Client: My target is a HypC/HybG/HupF family hydrogenase formation chaperone from Actinomycetota: MCVGIPAKIIAITPGVLPMARVLLNGEELDCQLAYFPEAQIGDYVLLQNGFVMDVLDPQAAADSLAAFAELGVIELSAEAG

The starting design is an 89-residue minibinder: HPSPAEIRHRKRAARIKAALERVLQYLLREKEPGDREADATIAVLRQAIALIDQRRYREMRQATIDLHARWPGSSLVYDIVRIAAPLAQ

Modelled complex:
């Protein structure tokens, strides 16, 4: 089961087993891109157990982020509330 | 007709297989002559890929675990075990 909060890819370390740095709810973390080597910086992804498990289309990511922000789970801007 | 869960599982299997194939092609291209670890890894990757095609996922995972037991210090072999693990769960 994938975690529902989308993470944004902000950097990629290329290689046969590439790694991504992602921004998830304001925090940076590294994850494995082995299953989605075609993913690009700026893509939104779902993570599970340190792996990218899905790449979201931009509208689905935006809708999901808006829903989580509405529930107070995440912030969509740099301004703290 | 396949269920949504079967469709997700087939997509995961395809992604895991593709990742193993990329490692296989990388090793075939980059290995040094006489690299026994690379030779064994190539053989197990070919076996694992064939077992995925046959939907024999537990055997596929066991082959990767057995390889890791022979080369426990290999980061690549450890990554192969991690990549393959979800398919046999």
């Amino acid at each position: 089961m994938c975690v529902g909060i989308p993470a944004k890819i902000i950097a990629i370390t290329p290689g046969v087993l590439p790694m991504a740095r992602v921004l998830l709810n304001g925090e940076e973390l590294d994850c494995q891109l082995a299953y989605f080597p075609e993913a690009q910086i700026g893509d939104y992804v779902l993570l599970q157990n340190g792996f990218v498990m899905d790449v979201l289309d931009p509208q689905a990511a935006a809708d999901s982020l808006a829903a989580f922000a509405e529930l107070g789970v995440i912030e969509l801007s740099a301004e703290a509330g | 007709h396949p269920s949504p869960a079967e469709i997700r599982h087939r997509k995961r299997a395809a992604r895991i297989k593709a990742a193993l194939e990329r490692v296989l092609q990388y090793l075939l291209r980059e290995k040094e002559p006489g690299d026994r670890e690379a030779d064994a890894t190539i053989a197990v990757l070919r076996q694992a890929i064939a077992l995925i095609d046959q939907r024999r996922y537990r055997e596929m995972r066991q082959a990767t675990i057995d390889l890791h037991a022979r080369w426990p210090g290999s980061s690549l072999v450890y990554d192969i075990v991690r990549i393959a693990a979800p398919l046999a769960q």

What does the site look like?

Consultant: It is mostly loops, with some strand. From binder helix 1, V23 and Y26 meet target L17 and V16, A19 sits against A34, I16 against Y35, and R12 against M53. Binder R15 and R22 hydrogen bond to the backbone of the target loop spanning A34 to E38. From helix 4, D79 contacts target L17, R82 lies on F51, and I83 fits among L17, A34 and F51. All structures and binding outcomes here are computed predictions, not measurements.

Client: What happens with D79S and P86F, both in helix 4?

Consultant: Predicted affinity decreases. P86 only grazes target Y35, whereas the phenylalanine reaches Y35, Q48, N49 and M53. Meanwhile, S79 gives up most of the aspartate's contact with target L17. Either mutation could be responsible, and neither is kept.

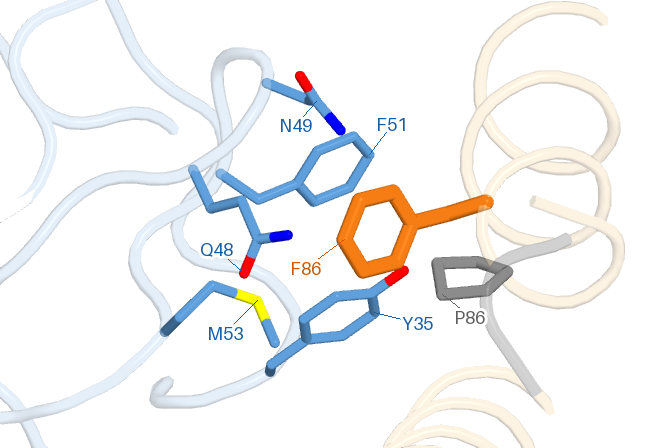
P86F near target Y35, Q48, N49 and M53, with the old side chain gray, the new one orange and target residues blue. In every panel, a dashed line is a polar contact in that particular model; the text counts only contacts that most of the models share.

Client: And R22K, in helix 1?

Consultant: It lowers predicted affinity relative to the start. R22 hydrogen bonds to the backbone of target A34 and rests on P37, while lysine only skims V16 and P37. Both are positive, so arginine's reach and hydrogen-bonding group probably matter more than charge alone.

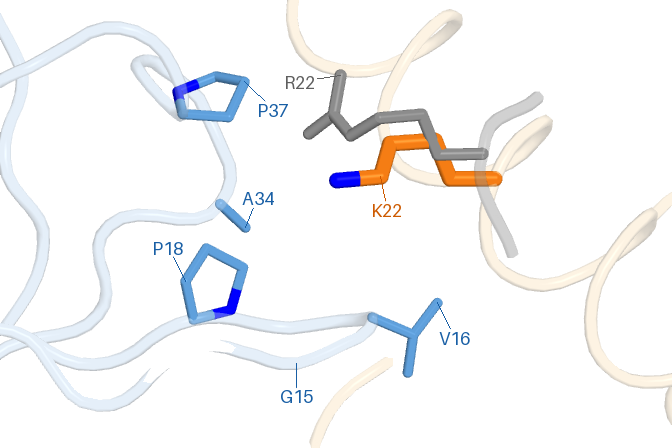
R22K beside target V16, A34 and P37.

Client: What about P86L alone?

Consultant: Predicted affinity decreases again. Leucine lies against target Y35 and F51, where proline hardly meets Y35. The contacts don't explain the loss, but they show that touching more of the target is no guarantee of improvement.

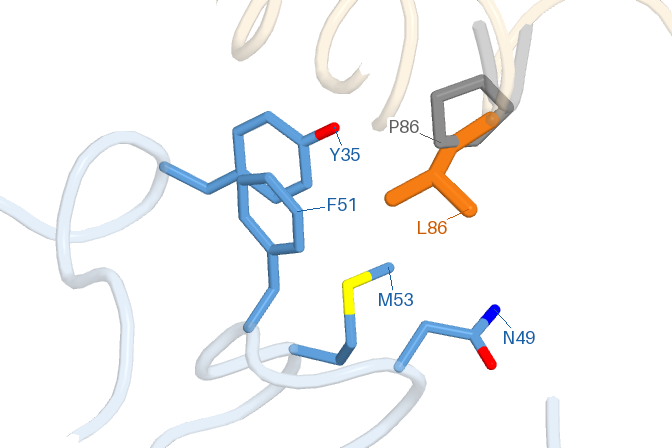
P86L with target Y35, N49, F51 and M53.

Client: Suppose R22K is paired with V23G.

Consultant: Predicted affinity falls sharply, and the binder has no reliable placement on the target. Glycine removes the side chain that meets target L17 and tends to destabilize helices. Either effect could add to the cost of R22K. The start remains the best design so far.

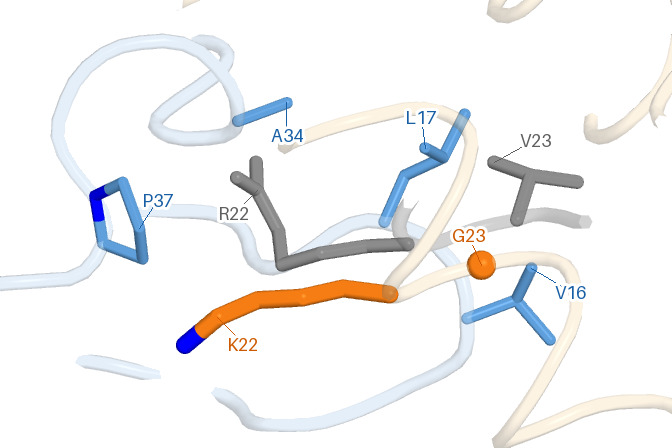
R22K and V23G with target V16, L17, A34 and P37.

Client: How does I16T, in helix 1, fare?

Consultant: It brings a large increase in predicted affinity. Isoleucine presses against target Y35, while the smaller, more polar threonine just brushes it. Perhaps this relieves crowding around the tyrosine, though the contacts alone don't establish that. This variant becomes the best design so far.

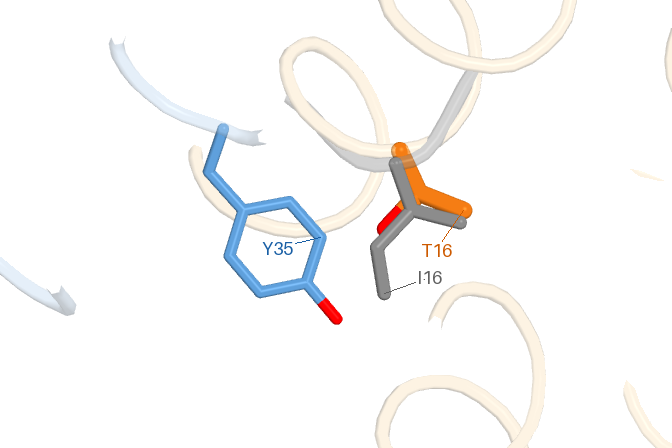
I16T next to target Y35.

Client: On that design, what do R15F and P86L do?

Consultant: Predicted affinity decreases steeply, leaving no dependable bound arrangement. Binder R15 normally hydrogen bonds to the backbone of target Y35, lies along Y35 and F36, and forms a salt bridge with E38. Phenylalanine can supply neither polar interaction. That is a plausible cause, but P86L is already unfavorable in the starting design and may share the blame.

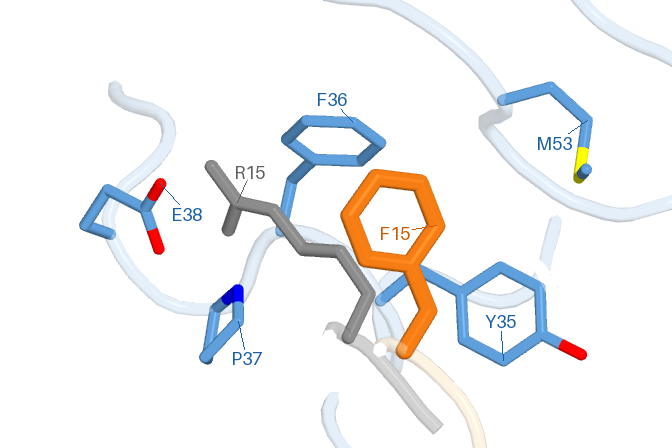
R15F beside target Y35, F36, P37 and E38.

Client: Does H68R, in helix 3, change anything?

Consultant: Predicted affinity stays about the same. Neither histidine nor arginine has a lasting contact with the target. Binder I83 loses its contact with target A34 at no evident cost, and the mutation is not carried forward here.

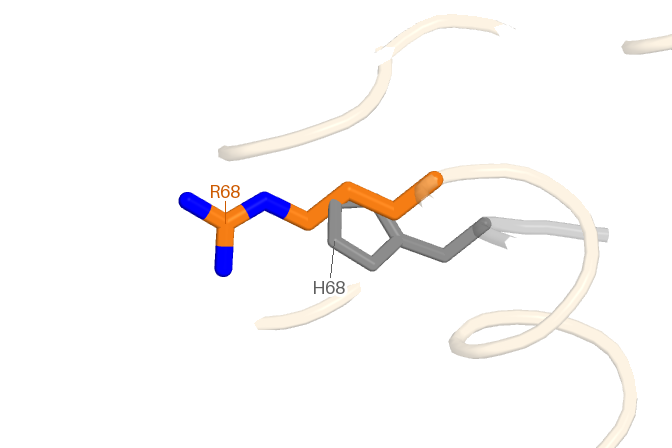
H68R, with no target residue close enough to draw.

Client: And K31R, in a binder loop?

Consultant: Predicted affinity is essentially unchanged. One positive side chain replaces another, and neither consistently reaches the target. The best design so far still carries only I16T.

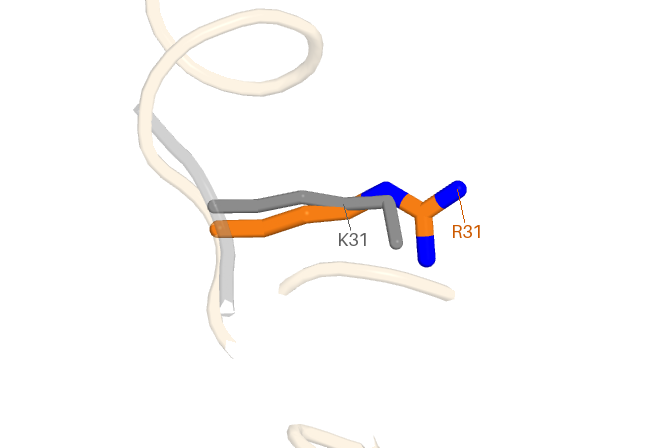
K31R, with no target residue within drawing range.

Client: What about I83M, in helix 4?

Consultant: There is a large decrease in predicted affinity. In the best design so far, I83 nestles among target L17, A34 and Y35, and its backbone hydrogen bonds to Y35. With methionine, the binder's position becomes uncertain. Both residues are hydrophobic, so this spot seems to need isoleucine's compact, branched shape more than a long, flexible chain.

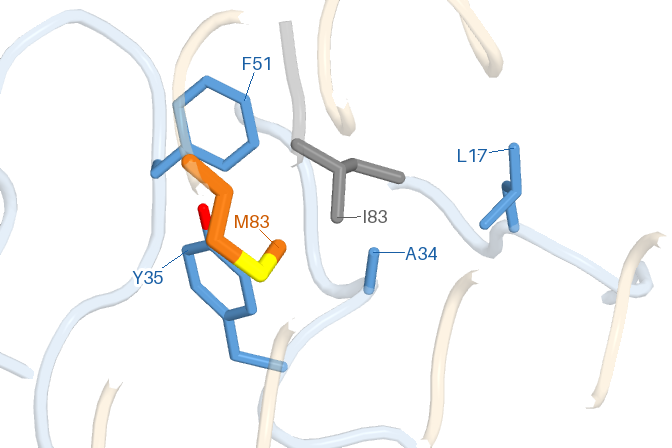
I83M, laid onto the earlier design's pose, with target L17, A34, Y35 and F51.

Client: How do R12Y and R22F do together?

Consultant: Predicted affinity drops heavily, and no convincing complex emerges. The pair replaces one arginine near target M53 and another that bonds to the backbone of A34. Phenylalanine cannot make that bond, which fits the R22K result, but the tyrosine's share is unknown.

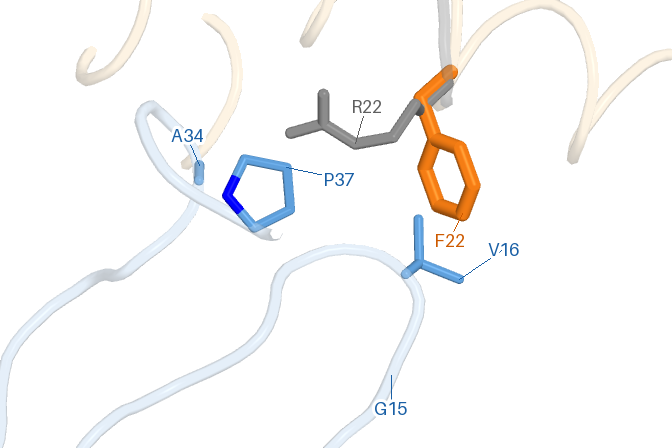
R22F near target G15, V16, A34 and P37.

Client: And V23I with H68R?

Consultant: Predicted affinity increases, and both mutations join the best design so far. I23 sits on target L17 as valine does, with one more carbon to offer that hydrophobic patch, while R68 still makes no steady contact. Elsewhere, binder R82 gains a hydrogen bond to the backbone of target N49, and binder I83 loses touch with L17. Since H68R alone is neutral, V23I is the likelier cause.

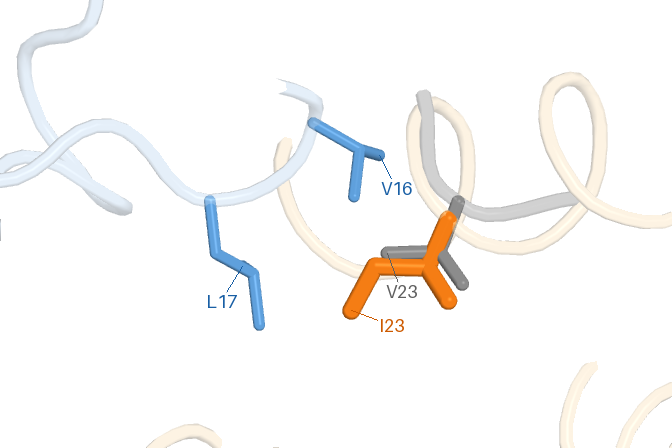
V23I beside target V16 and L17.

Client: What comes of adding R12L and D79S?

Consultant: The pair raises predicted affinity and is carried forward. R12 by now only grazes target M53, whereas leucine settles against Y35, a suitable aromatic partner for a nonpolar side chain. S79 keeps the contact with target L17 and removes a negative charge beside it. Either could help. D79S also appears in the unfavorable P86F variant, so it earns no separate credit.

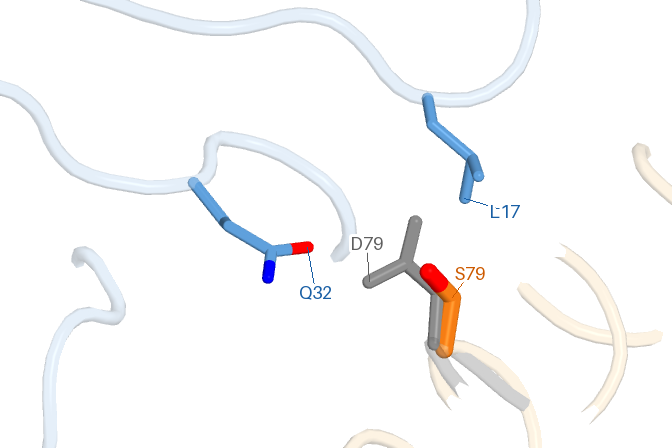
D79S with target L17 and Q32.

Client: How about I23L and R82D?

Consultant: Predicted affinity decreases. Leucine keeps isoleucine's contacts with target V16 and L17. The short aspartate still meets target F51 but loses arginine's hydrogen bond to the N49 backbone, and binder I83 no longer rests on Y35. Those losses may explain the result, although the changed branching at position 23 could contribute.

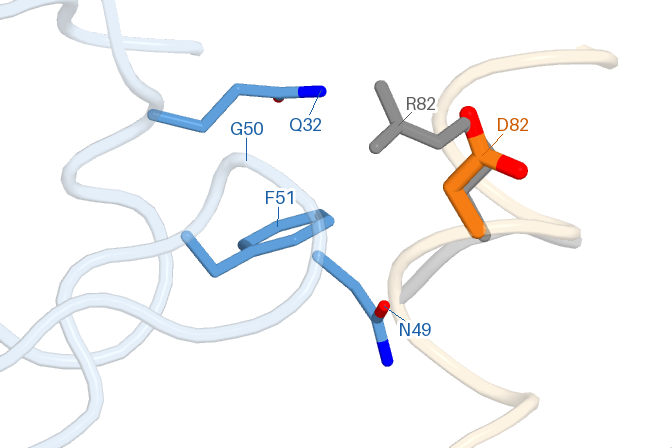
R82D near target N49, G50 and F51.

Client: What do L12W and R22I give?

Consultant: They decrease predicted affinity. Tryptophan retains the contact with target Y35 and adds M53. Isoleucine leans on target V16, giving up the A34 hydrogen bond and the P37 contact. Losing R22 is the likelier problem, so this says little about tryptophan itself.

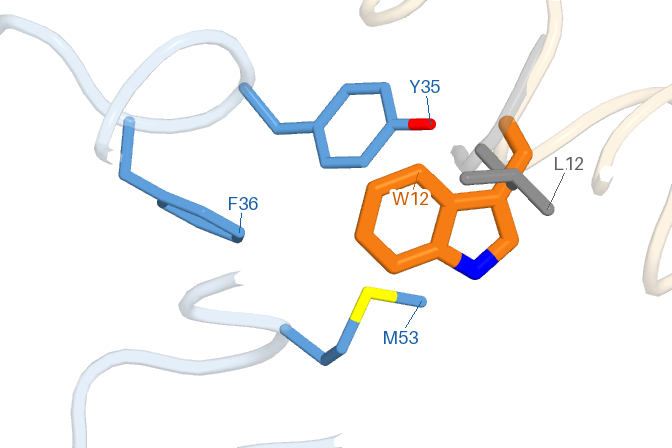
L12W with target Y35, F36 and M53.

Client: And R22Y with R82E?

Consultant: Predicted affinity goes down. Y22 hydrogen bonds to the backbone of target G15 instead of A34, and touches V16, P18 and P37. E82 stays on target F51 without the N49 bond. Other contacts shift too: binder A19, Y26 and L76 pick up target Y35, G15 and V16 respectively, while binder L12 leaves Y35 and I23 leaves L17. The new arrangement apparently fails to make up for what it displaces.

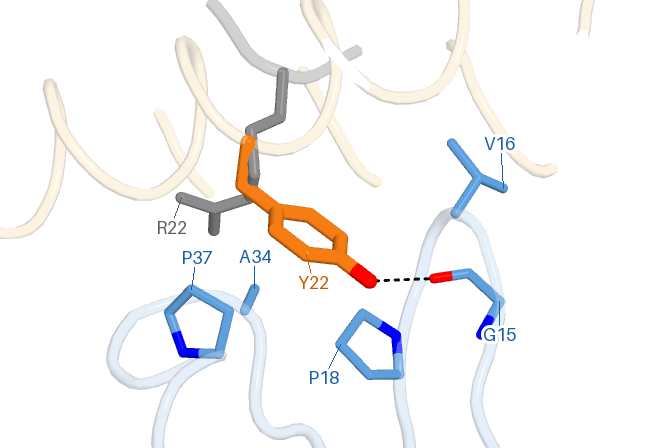
R22Y among target G15, V16, P18, A34 and P37.

Client: What happens with R15D and S79L?

Consultant: Predicted affinity decreases greatly, and the new contacts cannot be assigned with confidence. Aspartate puts a negative charge where R15 pairs with target E38, so repulsion is plausible. Leucine also adds bulk where serine meets target L17, and the two effects cannot be separated.

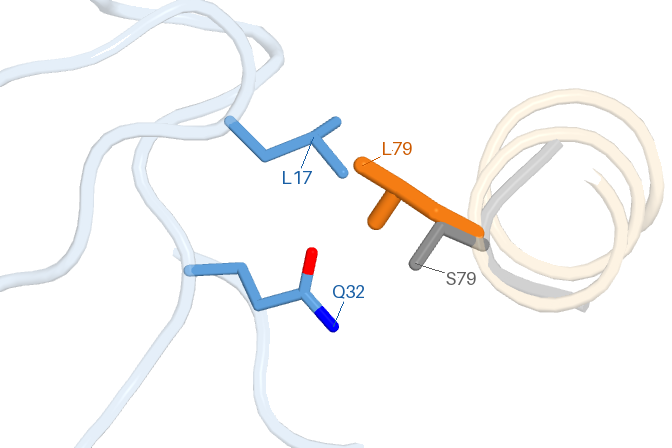
S79L, laid onto the earlier design's pose, with target L17 and Q32.

Client: How does R22V with R82M compare?

Consultant: Predicted affinity is lower than for the best design so far. Valine has only a glancing contact with target V16, in place of arginine's hold on A34 and P37. Methionine preserves the contact with target F51 but not the N49 bond. Nonpolar replacements seem unable to stand in for this pair of hydrogen bond donors.

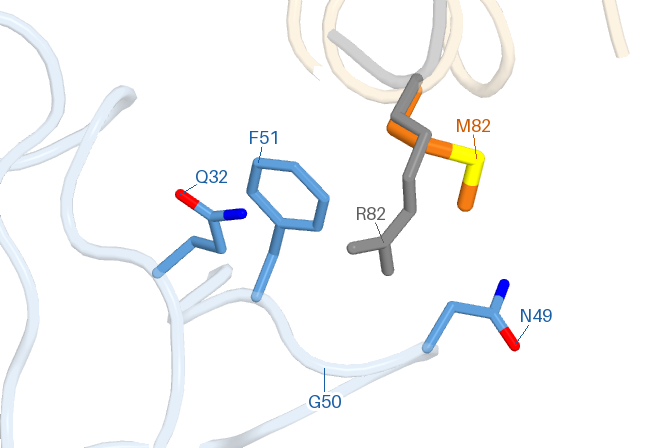
R82M beside target Q32, N49, G50 and F51.

Client: Which design is best overall?

Consultant: The one carrying R12L, I16T, V23I, H68R and D79S. Its predicted affinity is far above that of the start, and its interface is modelled with confidence. Its sequence is: HPSPAEIRHRKLAARTKAALERILQYLLREKEPGDREADATIAVLRQAIALIDQRRYREMRQATIDLRARWPGSSLVYSIVRIAAPLAQ

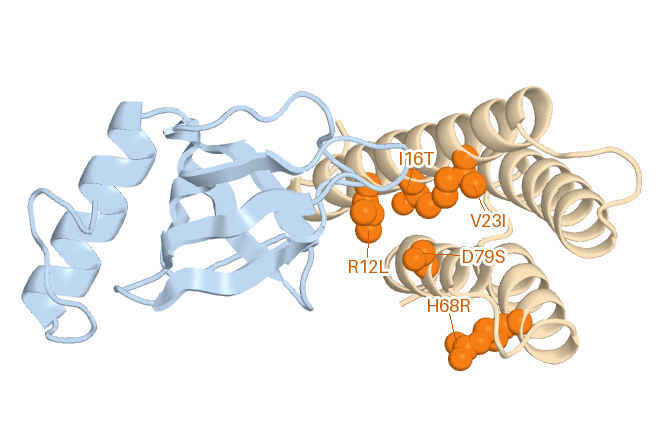
The whole final complex, with the target pale blue, the binder pale orange and the side chains that differ from the start as orange spheres.

Client: So what does this target want from a binder?

Consultant: The predictions favor arginines that reach the target's backbone: R15 to Y35, with a salt bridge to E38, R22 to A34, and R82 to N49 while lying on F51. The case is clearest for R22, where even lysine falls short. R15 and R82 change only alongside other mutations.

They also favor closely fitted hydrophobic contacts. Binder I83 sits among target A34, Y35 and F51, with binder A19 also on A34. Binder I23, Y26 and L76 cover the target's V16 and L17 patch. Near target Y35, the smaller threonine is strongly preferred to isoleucine at binder position 16, and L12 and S79 are favored as a pair. Positions 31 and 68 make no steady contact and tolerate arginine.

For predicted affinity, avoid replacing those three interface arginines, putting methionine at 83, and probably glycine at 23. Larger hydrophobic residues in place of P86 also look unfavorable, even though they touch more of the target.